# Designing an antibody Fv against a DivIVA domain-containing protein

The target, from Actinomycetota: MRFRKVGALGRGYDVGQVDAFIARALGGGVSSAEIRSVGFDLRLGGYQVSAVDAALDRLEDDALNGEREGDRRGLGERGFVRDVTAQAQVLRARLARPHGDRFARGSMWERAYDVEQVDLLCDDIAEYFDGGTALSPDDLRGAVFATRRGSRGYSERAVDRFVDRVVAVMGRVS

The starting Fv, each chain numbered sequentially: VH: EVQLQESGPSLVKPSQTLSLTCSVTGDSVAKKYWSWIRKFPGNKLEYMGYIRSDGDAYYHPSLKSRISITRDTSKNQHYLQLSSVTTEDTATYYCANFTIRYWGEGTLVTVSA VL: DIVLTQSPATLSVTPGDSVSLSCRASQSVNKLLHWYQQKSHESPRLLIKYASILVSGIPSRFSGSGSGTDFTLSINSVETEDFGMYFCQQLNDKPYTFGGGTKLEIK

Structure prediction before any mutation:
């Protein structure tokens, strides 16, 4: 699967990271949670974010359908703990990115979230994973970010997906 | 456990430039945004600005003509310079992380002839 | 600039009293409001973030509420260690601003 690249001065997803992840996902080697939480470094001349995100949505739906069959069989307690730990590790990897680079920027005329407000909340989420700050799923569901234009903000989709995954992990351990 | 420590002169003459250093341990100056805040006599706090992870800075509009915030990522330090100071700039100066959870000890800078 | 008005300016109480401190914003700051405590000769200490989230290590007698323009910090059964200055701060719009403070002092 190939995606359109942004111009040489534009920032898009790292081509190698996307290609490796998509290849694994098409082979059935990734969970819907992994697809939902995956992040890629931004590079000059990388893949167009919207194209990759659309493909990830389709792959996530396919993986979720397969997992609904597995969920009916049930996960043992050992499988549950392993799955939650893997999800938390993926989320932590995104949180380790520098401020301003945690998520892809929005498309030129799309609404996007204020970068600094998102990074503030992300720092609080990192503290939750490191020491159990008093964050709750409702605190995250109620988070509001100022709107910015396009590349002056983080992609709403990327941020919303990440927040939803954090909420899901919080619900599975409480 | 992020730790921040301000250093610099405690007395500056009017019209001179105030220069302060913030030394950071336990976190990365290169990867994050870092803040300067000051507290005037009478308990008024002012957010002065911050340095971004890309090296550009944001400044409070009232200070924009006189302020510079810079960094040295190899030393894990960031710096405040405030030019053309007056007695109105007498304050305790703090550095802090971007979430303003971790504060330095603060350094009192008096502007006096 | 968003102005944060704290009231009362001074609050005198006896240990064991329960108190509420007010912070009012000149325009909505959503939930992007933090509360700080500063005791004499100390740096400010973050107590509450995003209006209502208690920071790890802060006693549960502290709580925060509100959104938009009206915010309250509550201390349930004040202890002697709680006396000092309390500041609110908004991070919704630049420049980020602080309230003028409330001094909590022993009666």
């Amino acid at each position: 699967m190939r995606f359109r690249k942004v111009g040489a001065l534009g920032r898009g997803y790292d081509v190698g990271q996307v290609d490796a992840f998509i290849a694994r996902a098409l082979g059935g080697g990734v969970s819907s949670a992994e697809i939902r939480s995956v992040g890629f470094d931004l590079r000059l001349g990388g893949y167009q974010v919207s194209a990759v995100d659309a493909a990830l949505d389709r792959l996530e739906d396919d993986a979720l359908n397969g997992e609904r069959e597995g969920d009916r069989r049930g996960l043992g307690e050992r499988g549950f703990v392993r799955d939650v730990t893997a999800q938390a590790q993926v989320l932590r990897a995104r949180l380790a990115r520098p401020h301003g680079d945690r998520f892809a920027r929005g498309s030129m005329w799309e609404r996007a979230y204020d970068v600094e407000q998102v990074d503030l909340l992300c720092d609080d989420i990192a503290e939750y994973f490191d020491g159990g700050t008093a964050l709750s799923p409702d605190d995250l569901r109620g988070a509001v970010f100022a709107t910015r234009r396009g590349s002056r903000g983080y992609s709403e989709r990327a941020v919303d997906r990440f927040v939803d995954r954090v909420v899901a992990v919080m619900g599975r351990v409480s | 456990e992020v730790q921040l420590q301000e250093s610099g002169p405690s007395l500056v003459k009017p019209s001179q430039t105030l220069s302060l250093t913030c030394s950071v341990t336990g976190d990365s100056v290169a990867k994050k945004y870092w803040s300067w805040i000051r507290k005037f006599p009478g308990n008024k706090l002012e957010y002065m600005g911050y340095i971004r992870s890309d090296g550009d800075a944001y400044y409070h509009p009232s200070l924009k003509s006189r302020i510079s915030i810079t960094r040295d990522t190899s030393k894990n330090q960031h710096y405040l310079q405030l030019s053309s100071v007056t007695t109105e700039d007498t304050a305790t100066y703090y550095c802090a992380n971007f979430t303003i959870r971790y504060w330095g000890e603060g350094t009192l800078v008096t502007v006096s002839a | 600039d968003i102005v944060l008005t704290q009231s009362p300016a001074t609050l005198s109480v006896t240990p064991g009293d329960s108190v509420s401190l007010s912070c009012r914003a000149s325009q909505s700051v959503n939930k992007l409001l933090h509360w700080y405590q500063q005791k004499s000769h100390e740096s400010p200490r973050l107590l509450i973030k995003y209006a209502s989230i208690l920071v790890s290590g802060i006693p549960s007698r502290f709580s925060g509420s509100g959104s938009g323009t009206d915010f309250t910090l509550s201390i349930n059964s004040v202890e002697t260690e709680d006396f000092g200055m309390y500041f609110c701060q908004q991070l919704n719009d630049k420049p980020y601003t602080f309230g003028g403070g409330t001094k909590l002092e022993i009666k």

All structures and binding outcomes here are computed predictions, with no measurements behind them.

## Variant 1

The first changes were heavy-chain Lys31→Met + Phe98→Lys and light-chain Leu91→Thr. Predicted binding fell sharply, so the starting design remained the parent.

Heavy-chain Lys31 had rested against target Pro98, while Phe98 and light-chain Leu91 both covered target Leu120. Polar replacements may have spoiled that hydrophobic contact, but the variant could not be placed reliably on the target.

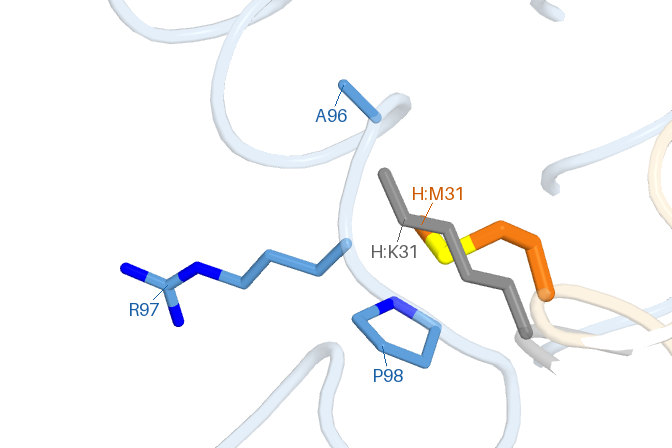
Heavy-chain Lys31→Met near target Ala96, Arg97 and Pro98, with the old side chain gray, the new one orange and target residues blue. Here and below, any dashes link polar atoms that lie close in one sampled model; the discussion ignores those that don't recur across predictions.

## Variant 2

Following heavy-chain Tyr50→Leu + light-chain Asn92→Thr, the Fv was predicted to bind more strongly and became the parent.

Leu50 gave up tyrosine's hydrogen bond to target Glu116, but heavy-chain Arg52 gained a salt bridge there, perhaps because the smaller neighbor left room. Heavy-chain Phe98 also reached target Asp119. Light-chain Thr92 kept the backbone hydrogen bond to target Gln117.

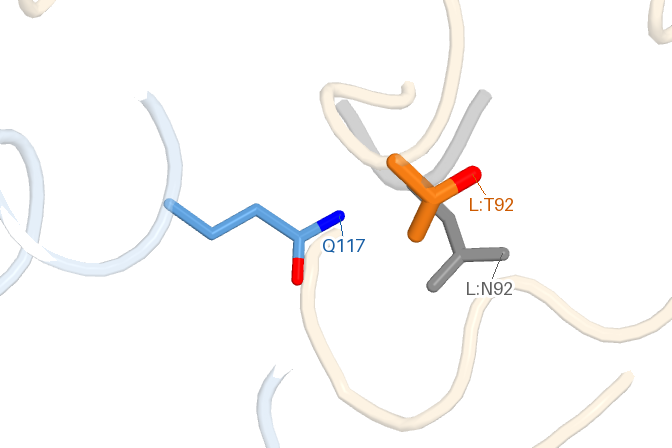
Light-chain Asn92→Thr beside target Gln117.

## Variant 3

Against the new parent, heavy-chain Lys32→Glu + Ser53→Glu and light-chain Leu91→Met gave far weaker modelled binding and were dropped.

Glu32 still touched target His99 but sat near Asp123. Glu53 lost serine's hydrogen bond to the His99 backbone and found a salt bridge with target Arg105, at the price of approaching Asp101. Repulsion between acids plausibly contributed. Light-chain Met91 also stopped packing against target Leu120.

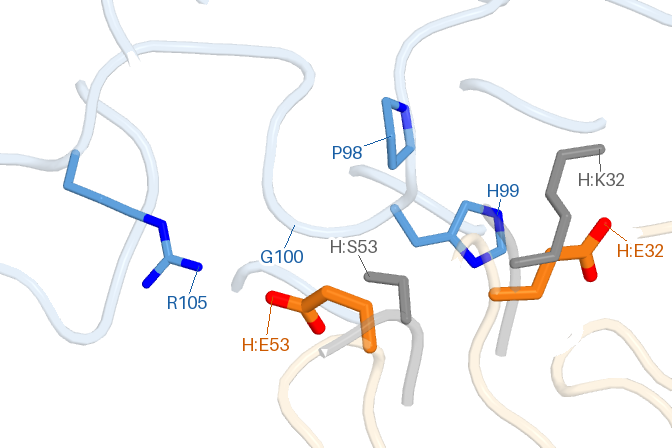
Heavy-chain Lys32→Glu + Ser53→Glu with target Pro98, His99, Gly100 and Arg105.

## Variant 4

For predicted binding, heavy-chain Ser53→Lys and light-chain Ser56→Thr + Thr92→Asn were very harmful, and the parent stayed.

Lys53 paired with target Asp101, Thr56 added hydrogen bonds to the target backbone at Gly132 and Thr133, and Asn92 kept its bond to Gln117. These gains leave the decline unexplained, although heavy-chain position 53 again lost its hydrogen bond to target His99.

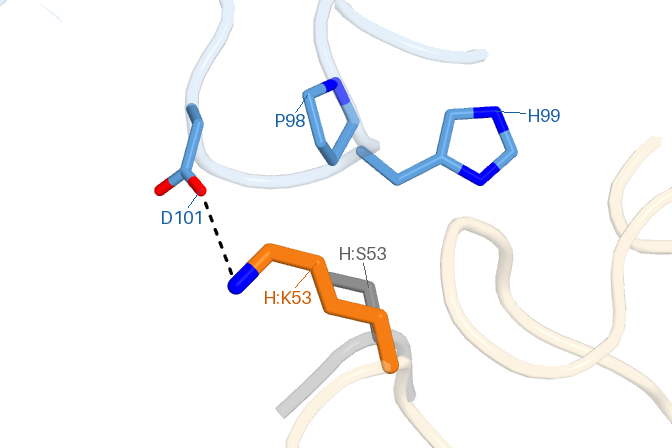
Heavy-chain Ser53→Lys with target Pro98, His99 and Asp101.

## Variant 5

Heavy-chain Tyr33→Phe and light-chain Leu32→Ile + Ser56→Arg reduced computed target engagement and were not kept.

Phe33 preserved tyrosine's contacts with target His99 and Glu116, and Arg56 still lay against Gly132. Ile32, however, lost leucine's packing on target Gln117. Light-chain Lys49 and Tyr50 also shed hydrogen bonds, to target Thr133 and the Leu120 and Leu121 backbone respectively, suggesting a looser light-chain fit.

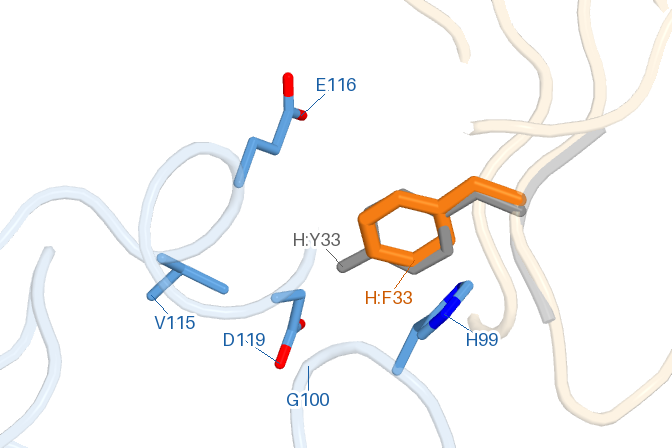
Heavy-chain Tyr33→Phe among target His99, Gly100, Val115, Glu116 and Asp119.

## Variant 6

With heavy-chain Tyr33→Ala + Thr99→Val and light-chain Tyr50→Thr, predicted recognition was much poorer, leaving the parent in place.

Val99 packed on target Leu120 and Asp123 as threonine had, but removing the rings probably cost useful surface. Ala33 kept only its backbone bond to target His99. Light-chain Thr50 scarcely reached target Asp124, losing tyrosine's hydrogen bonds to that acid and the nearby helix backbone.

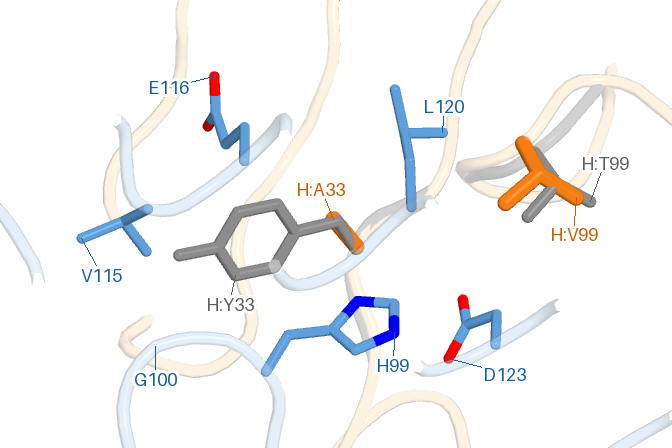
Heavy-chain Tyr33→Ala + Thr99→Val with target His99, Glu116, Leu120 and Asp123.

## Variant 7

Next came heavy-chain Lys31→Arg + Ser53→Thr + Thr99→Ser. Predicted binding improved, and all three were carried forward.

Arg31 kept lysine's contacts with target Pro98 and His99 and added a hydrogen bond to the Ala96 backbone. Thr53 retained serine's hydrogen bond while also packing on His99, as its extra methyl group would allow. These gains apparently outweighed Ser99's retreat from target Leu120 and Asp123.

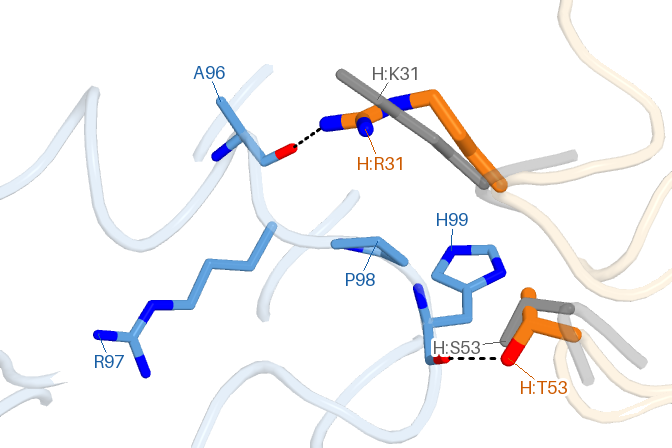
Heavy-chain Lys31→Arg + Ser53→Thr along target Ala96, Arg97, Pro98 and His99.

## Variant 8

After heavy-chain Leu50→Gln and light-chain Leu91→Phe + Tyr96→Trp, the Fv was expected to bind more strongly, making it the next parent.

In the previous parent, light-chain Leu91 had only grazed target Leu120, and Tyr96 had hydrogen-bonded to Glu116. Phe91 and Trp96 now both packed against Leu120. Burying this leucine under large rings may have been worth the lost bond. Heavy-chain Gln50, like leucine, hardly met Glu116.

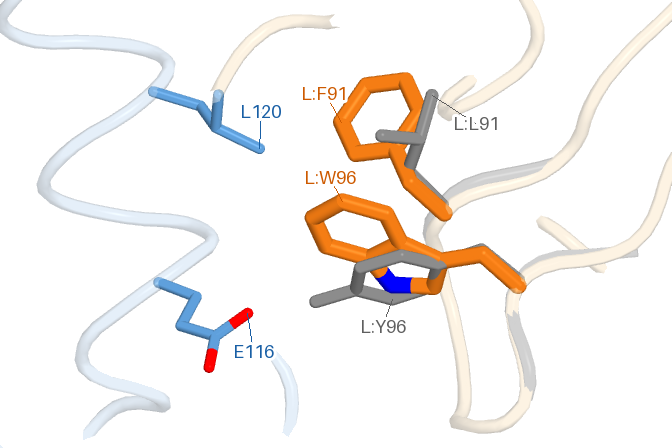
Light-chain Leu91→Phe + Tyr96→Trp with target Glu116 and Leu120.

## Variant 9

Compared with that parent, heavy-chain Arg31→Asn + Lys32→Gly and light-chain Thr92→Tyr gave weaker predicted binding and were set aside.

Asn31 lost the bond to target Ala96, and Gly32 had no side chain to lay against His99. The hold on this loop probably loosened, despite light-chain Tyr92 picking up a contact with target Ala146.

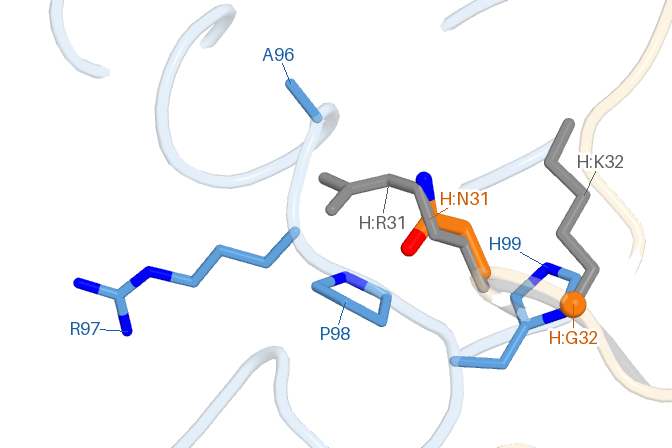
Heavy-chain Arg31→Asn + Lys32→Gly along target Ala96 to His99.

## Variant 10

Heavy-chain Tyr33→Glu + Ser99→Asp and light-chain Tyr50→Trp were detrimental to modelled binding, so the parent stood.

The new acids faced the target's own: Glu33 near Glu116, and Asp99 near Asp124. Repulsion is a likely explanation. Trp50 kept a hydrogen bond to Asp124 and packed on target Leu120, Leu121 and Phe145, but light-chain Trp96 lost Leu120 and light-chain Lys49 lost its salt bridge to Glu127.

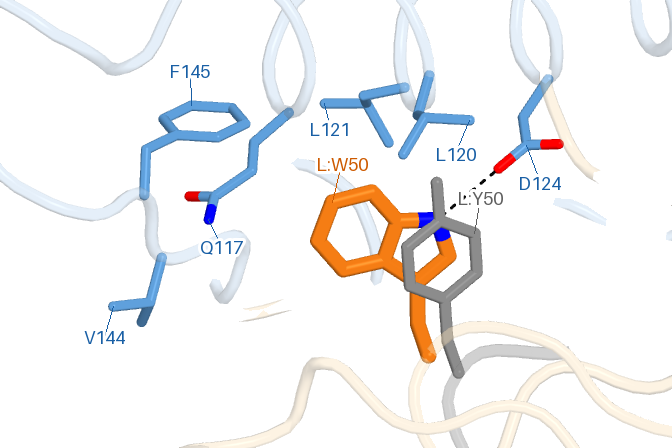
Light-chain Tyr50→Trp among target Leu120, Leu121, Asp124 and Phe145.

## Variant 11

The predicted effect of heavy-chain Tyr33→Ile + Thr53→Tyr and light-chain Asp93→Asn was reduced engagement, and none was retained.

Ile33 contacted the same target residues as tyrosine, and light-chain position 93 remained at the fringe near target Arg148. Tyr53 lay against target His99 and Gly100 without threonine's backbone-directed hydrogen bond. That loss may have mattered, as it also accompanied glutamate and lysine here.

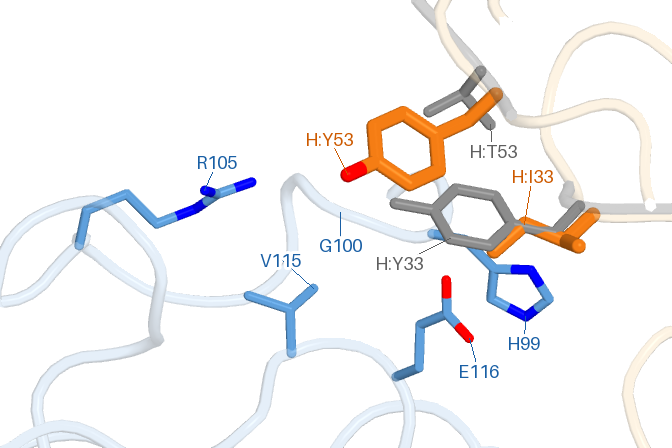
Heavy-chain Tyr33→Ile + Thr53→Tyr with target His99, Gly100, Arg105 and Glu116.

## Variant 12

With heavy-chain Arg31→Phe and light-chain Leu32→Lys + Tyr50→His, predicted recognition was essentially intact. Without a gain, the parent stayed.

Phe31 lost the bond to target Ala96 but still held Pro98 and His99. His50 kept only the hydrogen bond to target Asp124. Light-chain Lys32 preserved packing on target Gln117 and added a bond to the Val144 backbone, while Lys49 bonded to Thr133. Gains and losses may have cancelled.

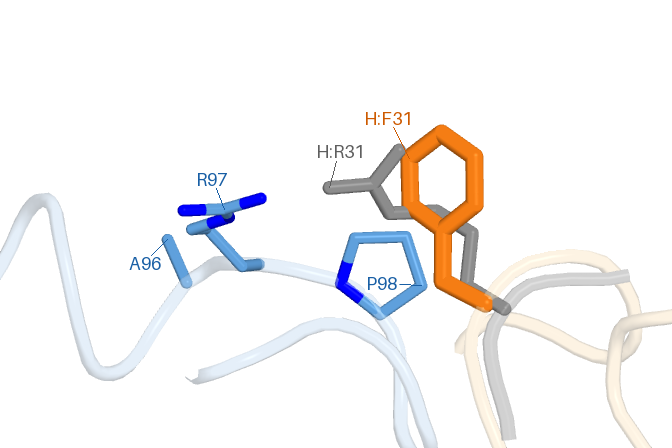
Heavy-chain Arg31→Phe near target Ala96, Arg97 and Pro98.

## Variant 13

Heavy-chain Phe98→Leu was combined with light-chain Phe91→Val + Lys94→Gly. The outcome was a steep decline in predicted binding, and the changes were discarded.

Leu98 no longer reached target Asp119, Val91 left Leu120, and Gly94 gave up the salt bridge with Glu116. Light-chain Tyr50 also lost target Asp124. Shrinking three side chains seems to have undermined both hydrophobic cover and charge pairing.

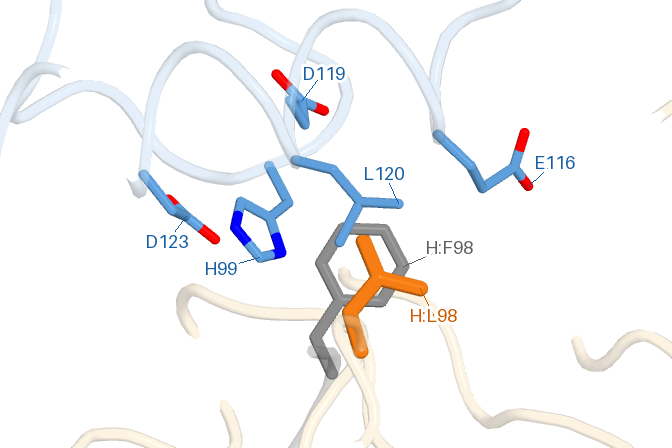
Heavy-chain Phe98→Leu with target His99, Glu116, Asp119 and Leu120.

## Variant 14

Following heavy-chain Tyr33→Arg and light-chain Tyr50→His + Thr92→Phe, the Fv was predicted to bind far more weakly and did not replace the parent.

Arg33 formed a salt bridge with target Glu116, but heavy-chain Arg52 lost its own, so the arginines may have competed. Phe92 added contact with target Ala146. His50 again kept just its Asp124 bond; its presence in variant 12 makes it an unlikely sole cause.

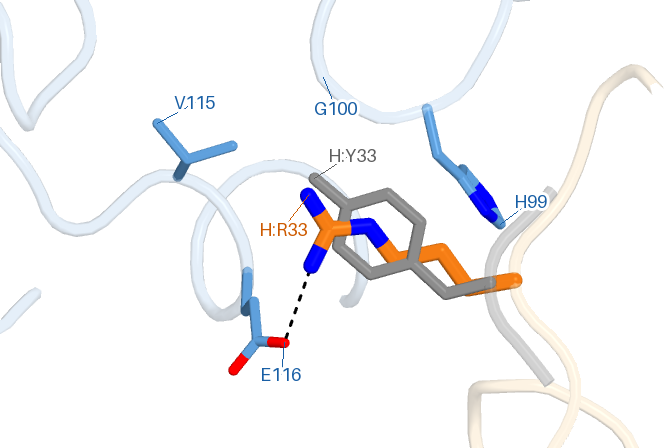
Heavy-chain Tyr33→Arg with target His99, Gly100, Val115 and Glu116.

## What this target wants

Variant 8 was the best design, with a confidently modelled interface and far better predicted binding than the start. It carried heavy-chain Lys31→Arg + Tyr50→Gln + Ser53→Thr + Thr99→Ser and light-chain Leu91→Phe + Asn92→Thr + Tyr96→Trp.

Its sequence: VH: EVQLQESGPSLVKPSQTLSLTCSVTGDSVARKYWSWIRKFPGNKLEYMGQIRTDGDAYYHPSLKSRISITRDTSKNQHYLQLSSVTTEDTATYYCANFSIRYWGEGTLVTVSA VL: DIVLTQSPATLSVTPGDSVSLSCRASQSVNKLLHWYQQKSHESPRLLIKYASILVSGIPSRFSGSGSGTDFTLSINSVETEDFGMYFCQQFTDKPWTFGGGTKLEIK

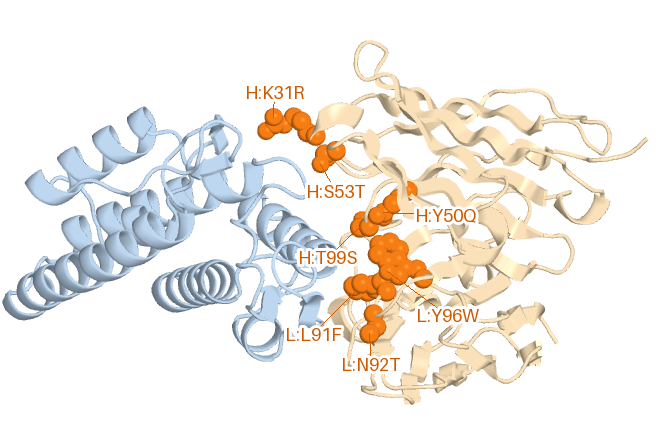
The final complex, with the target pale blue, the binder pale orange and side chains that differ from the start as orange spheres.

Because changes came in groups, individual credit remains an inference. Around target Leu120, the predictions favor aromatic cover from heavy-chain Phe98 and light-chain Phe91 and Trp96. At the target's His99 loop, they favor heavy-chain Tyr33 and a small hydroxyl side chain at heavy-chain 53, with more latitude at 31.

For the target's acids, they favor positive partners: heavy-chain Arg52 and light-chain Lys94 for Glu116, light-chain Lys49 for Asp124 and Glu127, and heavy-chain Arg101 for Glu127. Light-chain 50 appears to need a ring that can hydrogen-bond to Asp124, while light-chain 32 and 92 hold target Gln117.

The predictions argue against placing acids at heavy-chain 32, 33 or 99, shrinking the rings over Leu120, or trading the hydrogen bond at heavy-chain 53 for bulk or a salt bridge.